User: The target is Translation elongation factor EFTu/EF1A C-terminal domain-containing protein, from the Chryseobacterium group.

Target: MKQPSHFKALINYYSTEKGGLVSPISTGFRAAFQFPFELQTYIGVHIFEEEDLIFPGDSATLDIALINADSFLDKLYTGMDFEISDNSGIIANGIITNVYS

Starting nanobody, numbered sequentially: QVQLQESGGGLVQPGSSLRLSCAASGFTFEGYRMHWVRQAPGKGPEWVSIISGRLGSTNYATSVKGRFSISRDNPSKTLYLQMNSLRPEDSAVYYCAREQITLNLDIDRVTVTLYRGQGTQVTVSS

Predicted complex (target, then binder):
């Protein structure tokens, strides 16, 4: 059974020059998600078409599944913004457009 | 190299206000969440507050909520802590800290650590 998506979001990935992505990403890409007023950081899995790539500097609408976030899911709402980070800092920002749970 | 320099501490009376500043250099300031942490003599570190990189989101320890306000000015690479209604128990060295994320994707684990500056002393005494 596939891991269910928890929300859909419009995500703006920063260009490499701005400290964002350094290479294109494919579905299954995992990074840290940080939400307003929430101290806990969650890993989120990017879910989109297997043939597609997201390039540094792109904006895309895609599904996200959060890992080990069951206690947080009830706090998600449409219009909620968030930041995405990796080891080098914040690489993207996003806004939830649809909550599935 | 990452540098964080706190300032604005001092000796004040209970009920006073102070504003702490932290000058940051050596990294993309707006690319990181920033924290204030304090440490009183003989005690372990106590987390005080956090602010997001670009989104303006904040959170506070219960002991300071309603009295302290964290802010940042990304163009000047400066973090602030406005401290109002100071109490003797607020006496501590206050540290500015940059959040560091470490991802271990083999086990889907995220670790958050803090890079602290040198600190600035706040003493609240009658």

Expert: All structures and binding changes here are computational predictions, not observations.

User: The binder's CDR2 L55 packs against target D81, F82 and E83, and its CDR3 V110 against T41 and I43. Do L55K and V110H make it a better binder?

Expert: No, a far worse one, as predicted. K55 reaches target N93 but leaves D81 and F82, while H110 hydrogen-bonds to T41's backbone but leaves I43. Lost hydrophobic packing at either position could be responsible.

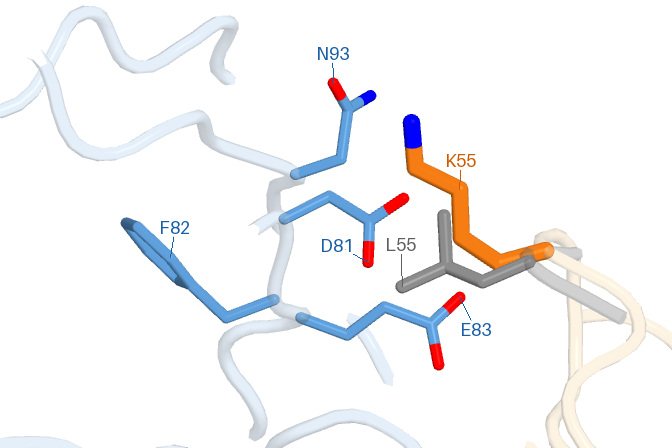
L55K near target D81, F82, E83 and N93, with the old side chain gray, the new orange and target residues blue. These views use one predicted model apiece and draw its polar contacts as dashes; the text follows the consensus of the predictions, so the two can differ.

User: CDR2's T58 grazes target F37. Does the T58L mutant hold on more tightly?

Expert: Seemingly not; its modelled grip stays similar. Leucine also just brushes F37, probably too peripheral to matter.

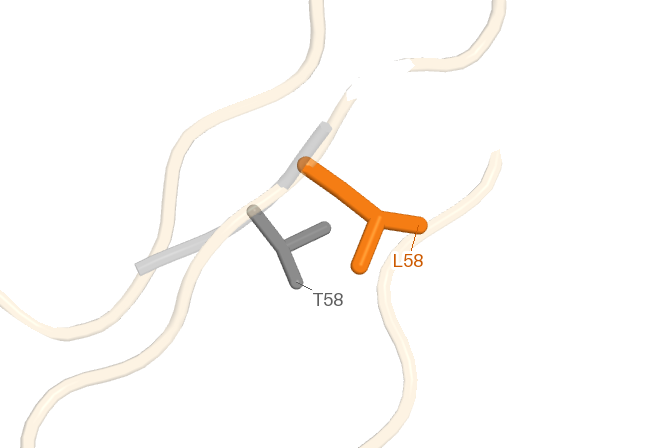
T58L, with no target residue close enough to draw.

User: CDR2's I50 rests on target L39. I50T: keep or toss?

Expert: Either; predicted binding is unaffected, so I50 stays. Threonine scarcely reaches L39, but binder R33 and N59 pick up contacts there, perhaps compensating.

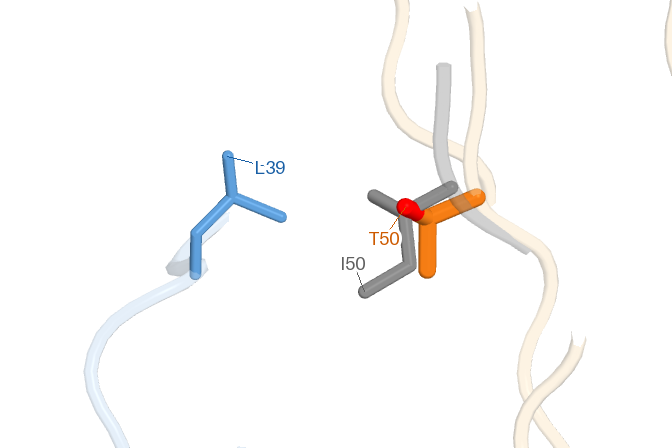
I50T beside target L39.

User: CDR3's I101 skims target A32, Q34, T41 and S85 through N87. Does I101L make a better binder?

Expert: No, it is predicted to be no different. Leucine, similar in size and chemistry, skims the same residues.

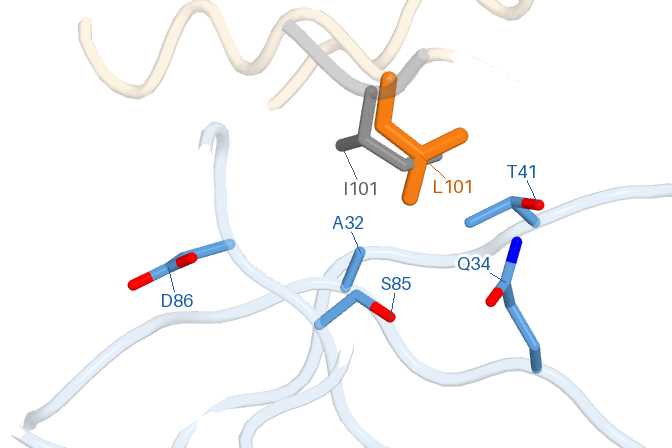
I101L among target A32, Q34, T41, S85 and D86.

User: L55 covers target D81 through E83, and CDR3's L105 packs and hydrogen-bonds with target R30. Does the L55S, L105Y mutant hold on more tightly?

Expert: Seemingly not; its computed grip loosens. Y105 still packs and bonds with R30, whereas S55 hardly reaches D81 and E83. Serine's small size is the likelier cause, though neither mutation is isolated.

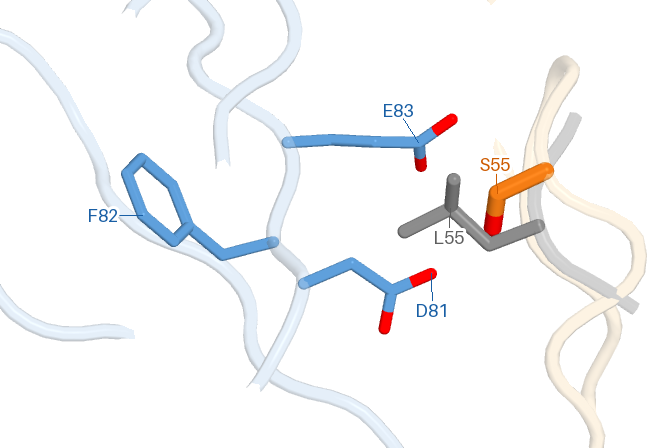
L55S beside target D81, F82 and E83.

User: CDR2's R54 leans on target Y14 and bonds through its backbone to E83, while V110 meets target T41 and I43. R54N with V110W: keep or toss?

Expert: Toss; predicted binding worsens. N54 retains the backbone bond but leaves Y14, and W110 packs only against T41. Tryptophan may be too bulky to settle against I43, though either mutation could contribute.

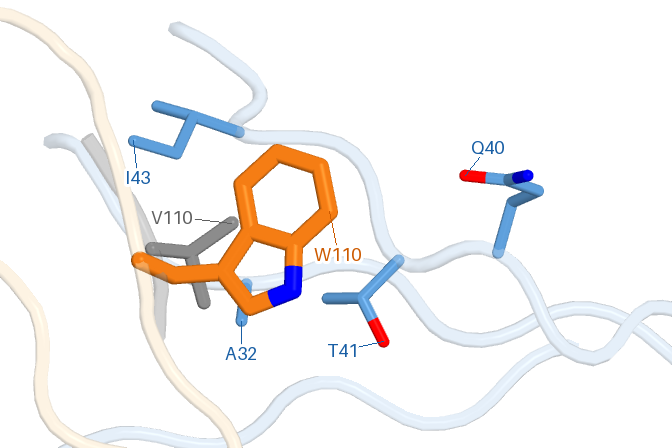
V110W near target A32, Q40, T41 and I43.

User: CDR1's G31 shares a backbone hydrogen bond with target I90. Does G31R make a better binder?

Expert: No, it is no different in the predictions. Arginine keeps that bond, packs against target G19 and G89, and bonds to the backbones of G19, S88 and I90. These added contacts don't explain the unchanged result.

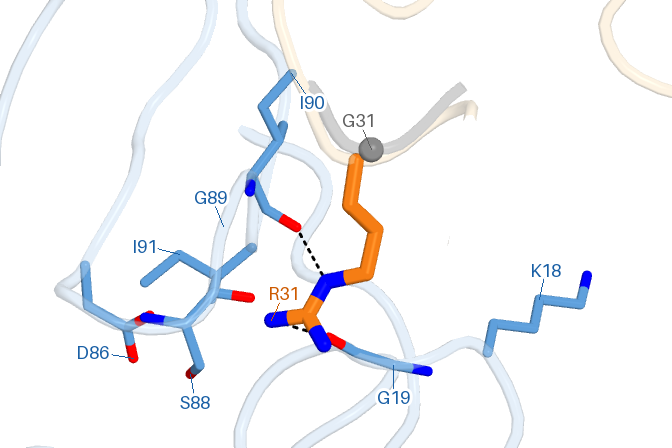
G31R near target G19, S88, G89 and I90.

User: CDR2's S57 sits against target P36, and V110 against T41 and I43. Does the S57R, V110T mutant hold on more tightly?

Expert: Seemingly not; its expected grip stays similar. R57 keeps P36 and adds a salt bridge to target D81, while valine-shaped T110 keeps I43 but loses packing against T41. Gain and loss may cancel.

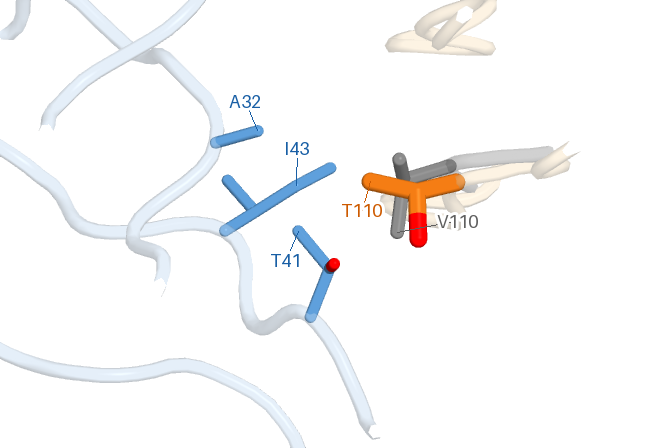
V110T beside target A32, T41 and I43.

User: CDR2's G53 bonds through its backbone to target E83. G53K: keep or toss?

Expert: Toss; modelled binding worsens. Lysine keeps the bond and packs against target E83 and I90, but binder R54 loses Y14 and L55 loses E83. A side chain here probably crowds its neighbours.

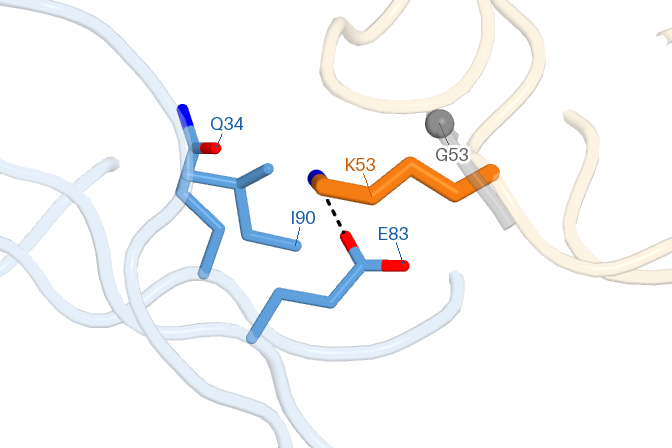
G53K near target Q34, E83 and I90.

User: S57 touches target P36. Does S57L make a better binder?

Expert: No, its computed binding is no different. Leucine rests on the same proline, suggesting that extra hydrophobic surface offers little here.

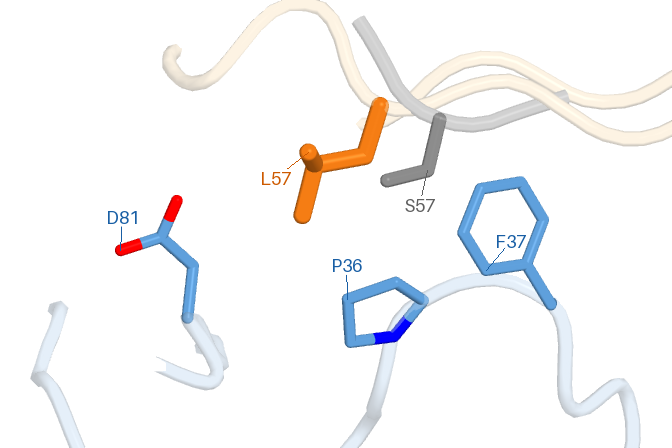
S57L near target P36, F37 and D81.

User: I50 packs against target L39, while I101 lies loosely by target Q34, S85 and their neighbours. Does the I50W, I101Y mutant hold on more tightly?

Expert: Seemingly not; its predicted grip loosens greatly. Y101 bonds to Q34 and packs against Q34 and S85, but W50 only grazes F35, F37 and L39. Binder S57, N59 and Q100 lose contacts, suggesting that one or both large rings disturb the fit.

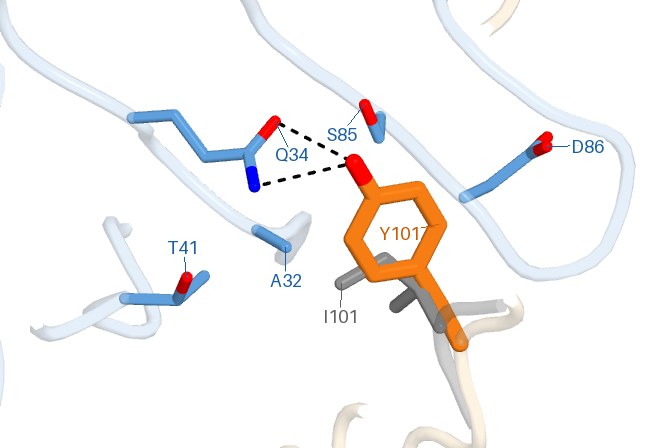
I101Y among target A32, Q34, T41, S85 and D86.

User: G31 bonds to target I90, and R54 contacts target Y14 and E83. G31R with R54Y: keep or toss?

Expert: Either; expected binding is unaffected, and neither carries forward. R31 packs against target Y14 and K18 and bonds to the K18 and I90 backbones, while Y54 preserves the old contacts. Both side chains lean on Y14, perhaps competing for room.

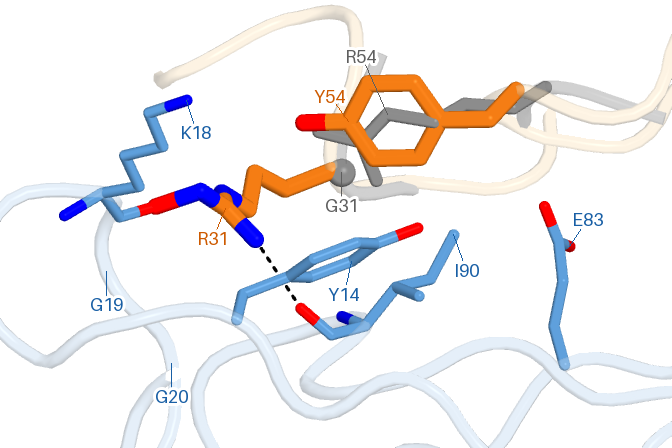
G31R and R54Y near target Y14, K18, E83 and I90.

User: R54 rests on target Y14, and I101 brushes the surface around target A32. Do R54Y and I101V make a better binder?

Expert: No, the prediction is about the same. Y54 packs against target Y14 and I90, while V101 remains in light contact. Both seem to fill their predecessors' roles.

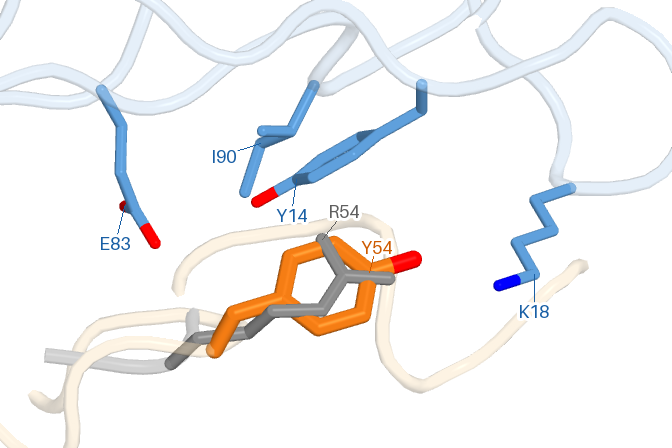
R54Y near target Y14, K18, E83 and I90.

User: I101's light contacts include target A32, Q34 and S85. Does the I101D mutant hold on more tightly?

Expert: Seemingly not; its modelled grip stays similar. Aspartate packs against A32 and bonds to Q34 and S85, but binder E99 loses its bond to Q34, and L105 its bond to R30. This looks like an even trade.

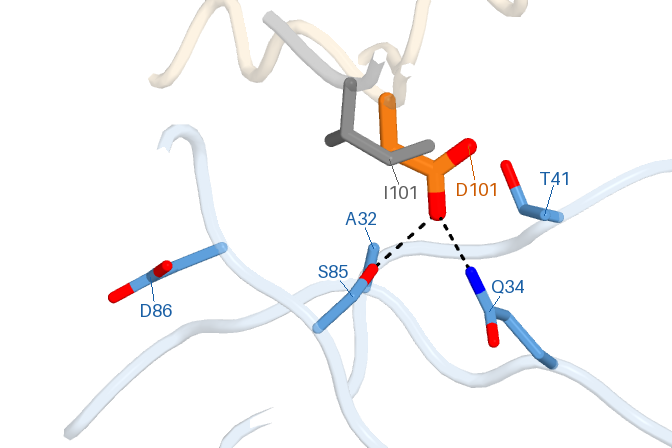
I101D among target A32, Q34, T41, S85 and D86.

User: G31 has just its backbone bond to target I90, while R54 contacts target Y14 and E83. G31Q with R54G: keep or toss?

Expert: Keep; predicted binding improves, and this mutant replaces the starting design as the running best. Q31 adds packing against target G19 and bonds to the G19 and I90 backbones. G54 gives up Y14 but retains E83, and binder R33 gains a bond to target Q34. Glycine may relax CDR2 while glutamine's amide engages the target's loops, but their contributions can't be separated.

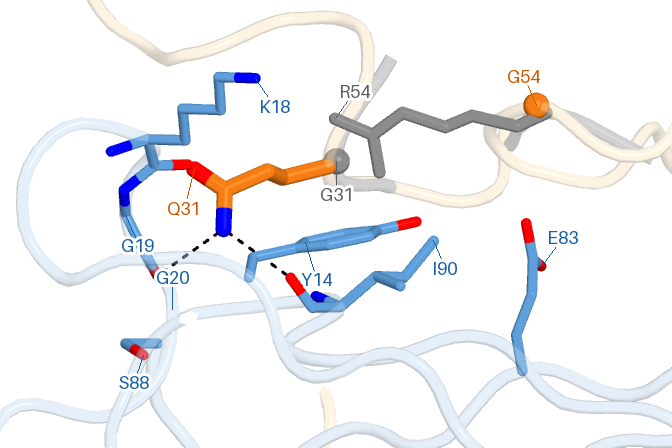
G31Q and R54G near target Y14, G19, E83 and I90.

User: In the running best, G54 bonds to target E83 and L55 covers D81 through E83. Do G54R and L55W make a better binder?

Expert: No, a worse one, by prediction. R54 packs and bonds with target Y14, but W55 sits against D81 and N93, abandoning F82 and E83. Losing leucine's fit, glycine's freedom or both may be the cause.

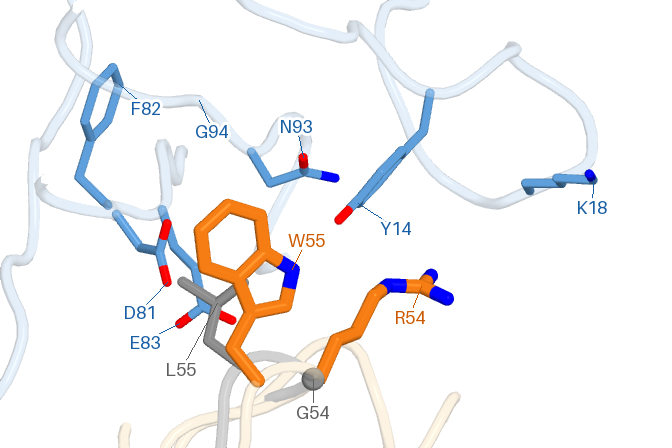
G54R and L55W near target Y14, D81, F82, E83 and N93.

User: The running best's Q31 packs against target G19 and bonds to the G19 and I90 backbones. Does the Q31R mutant hold on more tightly?

Expert: Seemingly yes; computed binding improves, and the mutation stays. R31 packs against both Y14 and G19 of the target, bonds to K18's backbone and keeps the backbone pairing with I90. Arginine brings no gain alongside binder R54 or Y54, so G54 may leave it room to settle better against Y14.

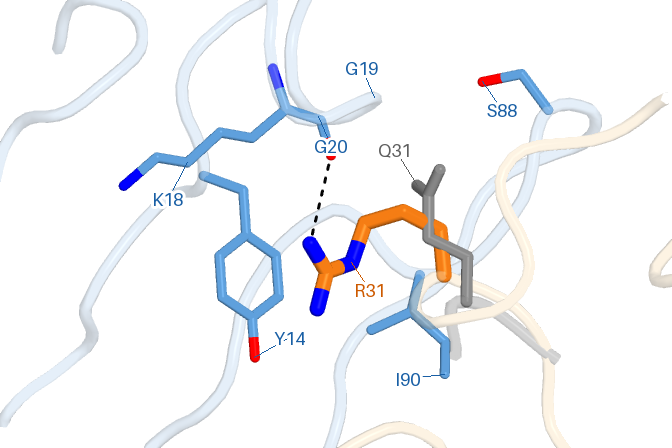
Q31R near target Y14, K18, G19 and I90.

User: Which design is best overall?

Expert: The one carrying G31R and R54G relative to the start. It is predicted to bind far better than the starting design, and its modelled interface is confident.

Final design: QVQLQESGGGLVQPGSSLRLSCAASGFTFERYRMHWVRQAPGKGPEWVSIISGGLGSTNYATSVKGRFSISRDNPSKTLYLQMNSLRPEDSAVYYCAREQITLNLDIDRVTVTLYRGQGTQVTVSS

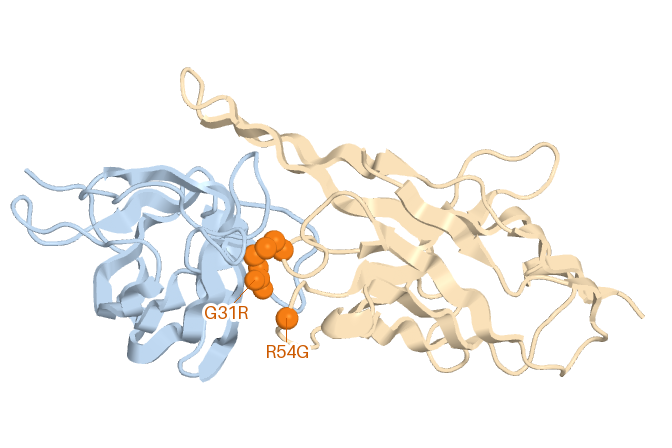
The final complex, with the target pale blue, the binder pale orange and the changes G31R and R54G as orange spheres.

User: What does this target want from a binder?

Expert: The predictions favor arginine at binder position 31, reaching target Y14, K18 and G19, paired with glycine at 54. They also favor glycine at 53 for a close backbone approach to target E83, leucine at 55 across D81 through E83, and a compact side chain such as valine at 110 against I43.

The rest of the modelled interface includes binder L103 on target A31, A32, I43 and D86, binder L105 and the acidic D108 on target R30, and binder R33 and E99 bonding to target Q34. The binder's aromatic Y32 and W47 meet target S88 and L39 respectively.

Binder positions 50, 57, 58 and 101 tolerate some substitutions without predicted gain. The predictions disfavor lysine at 53, and also mutants that replace L55, put large rings at 110, or put them at 50 and 101 together, though those three warnings rest on paired mutations. Added contacts alone don't ensure better predicted binding, especially when neighbouring residues lose theirs.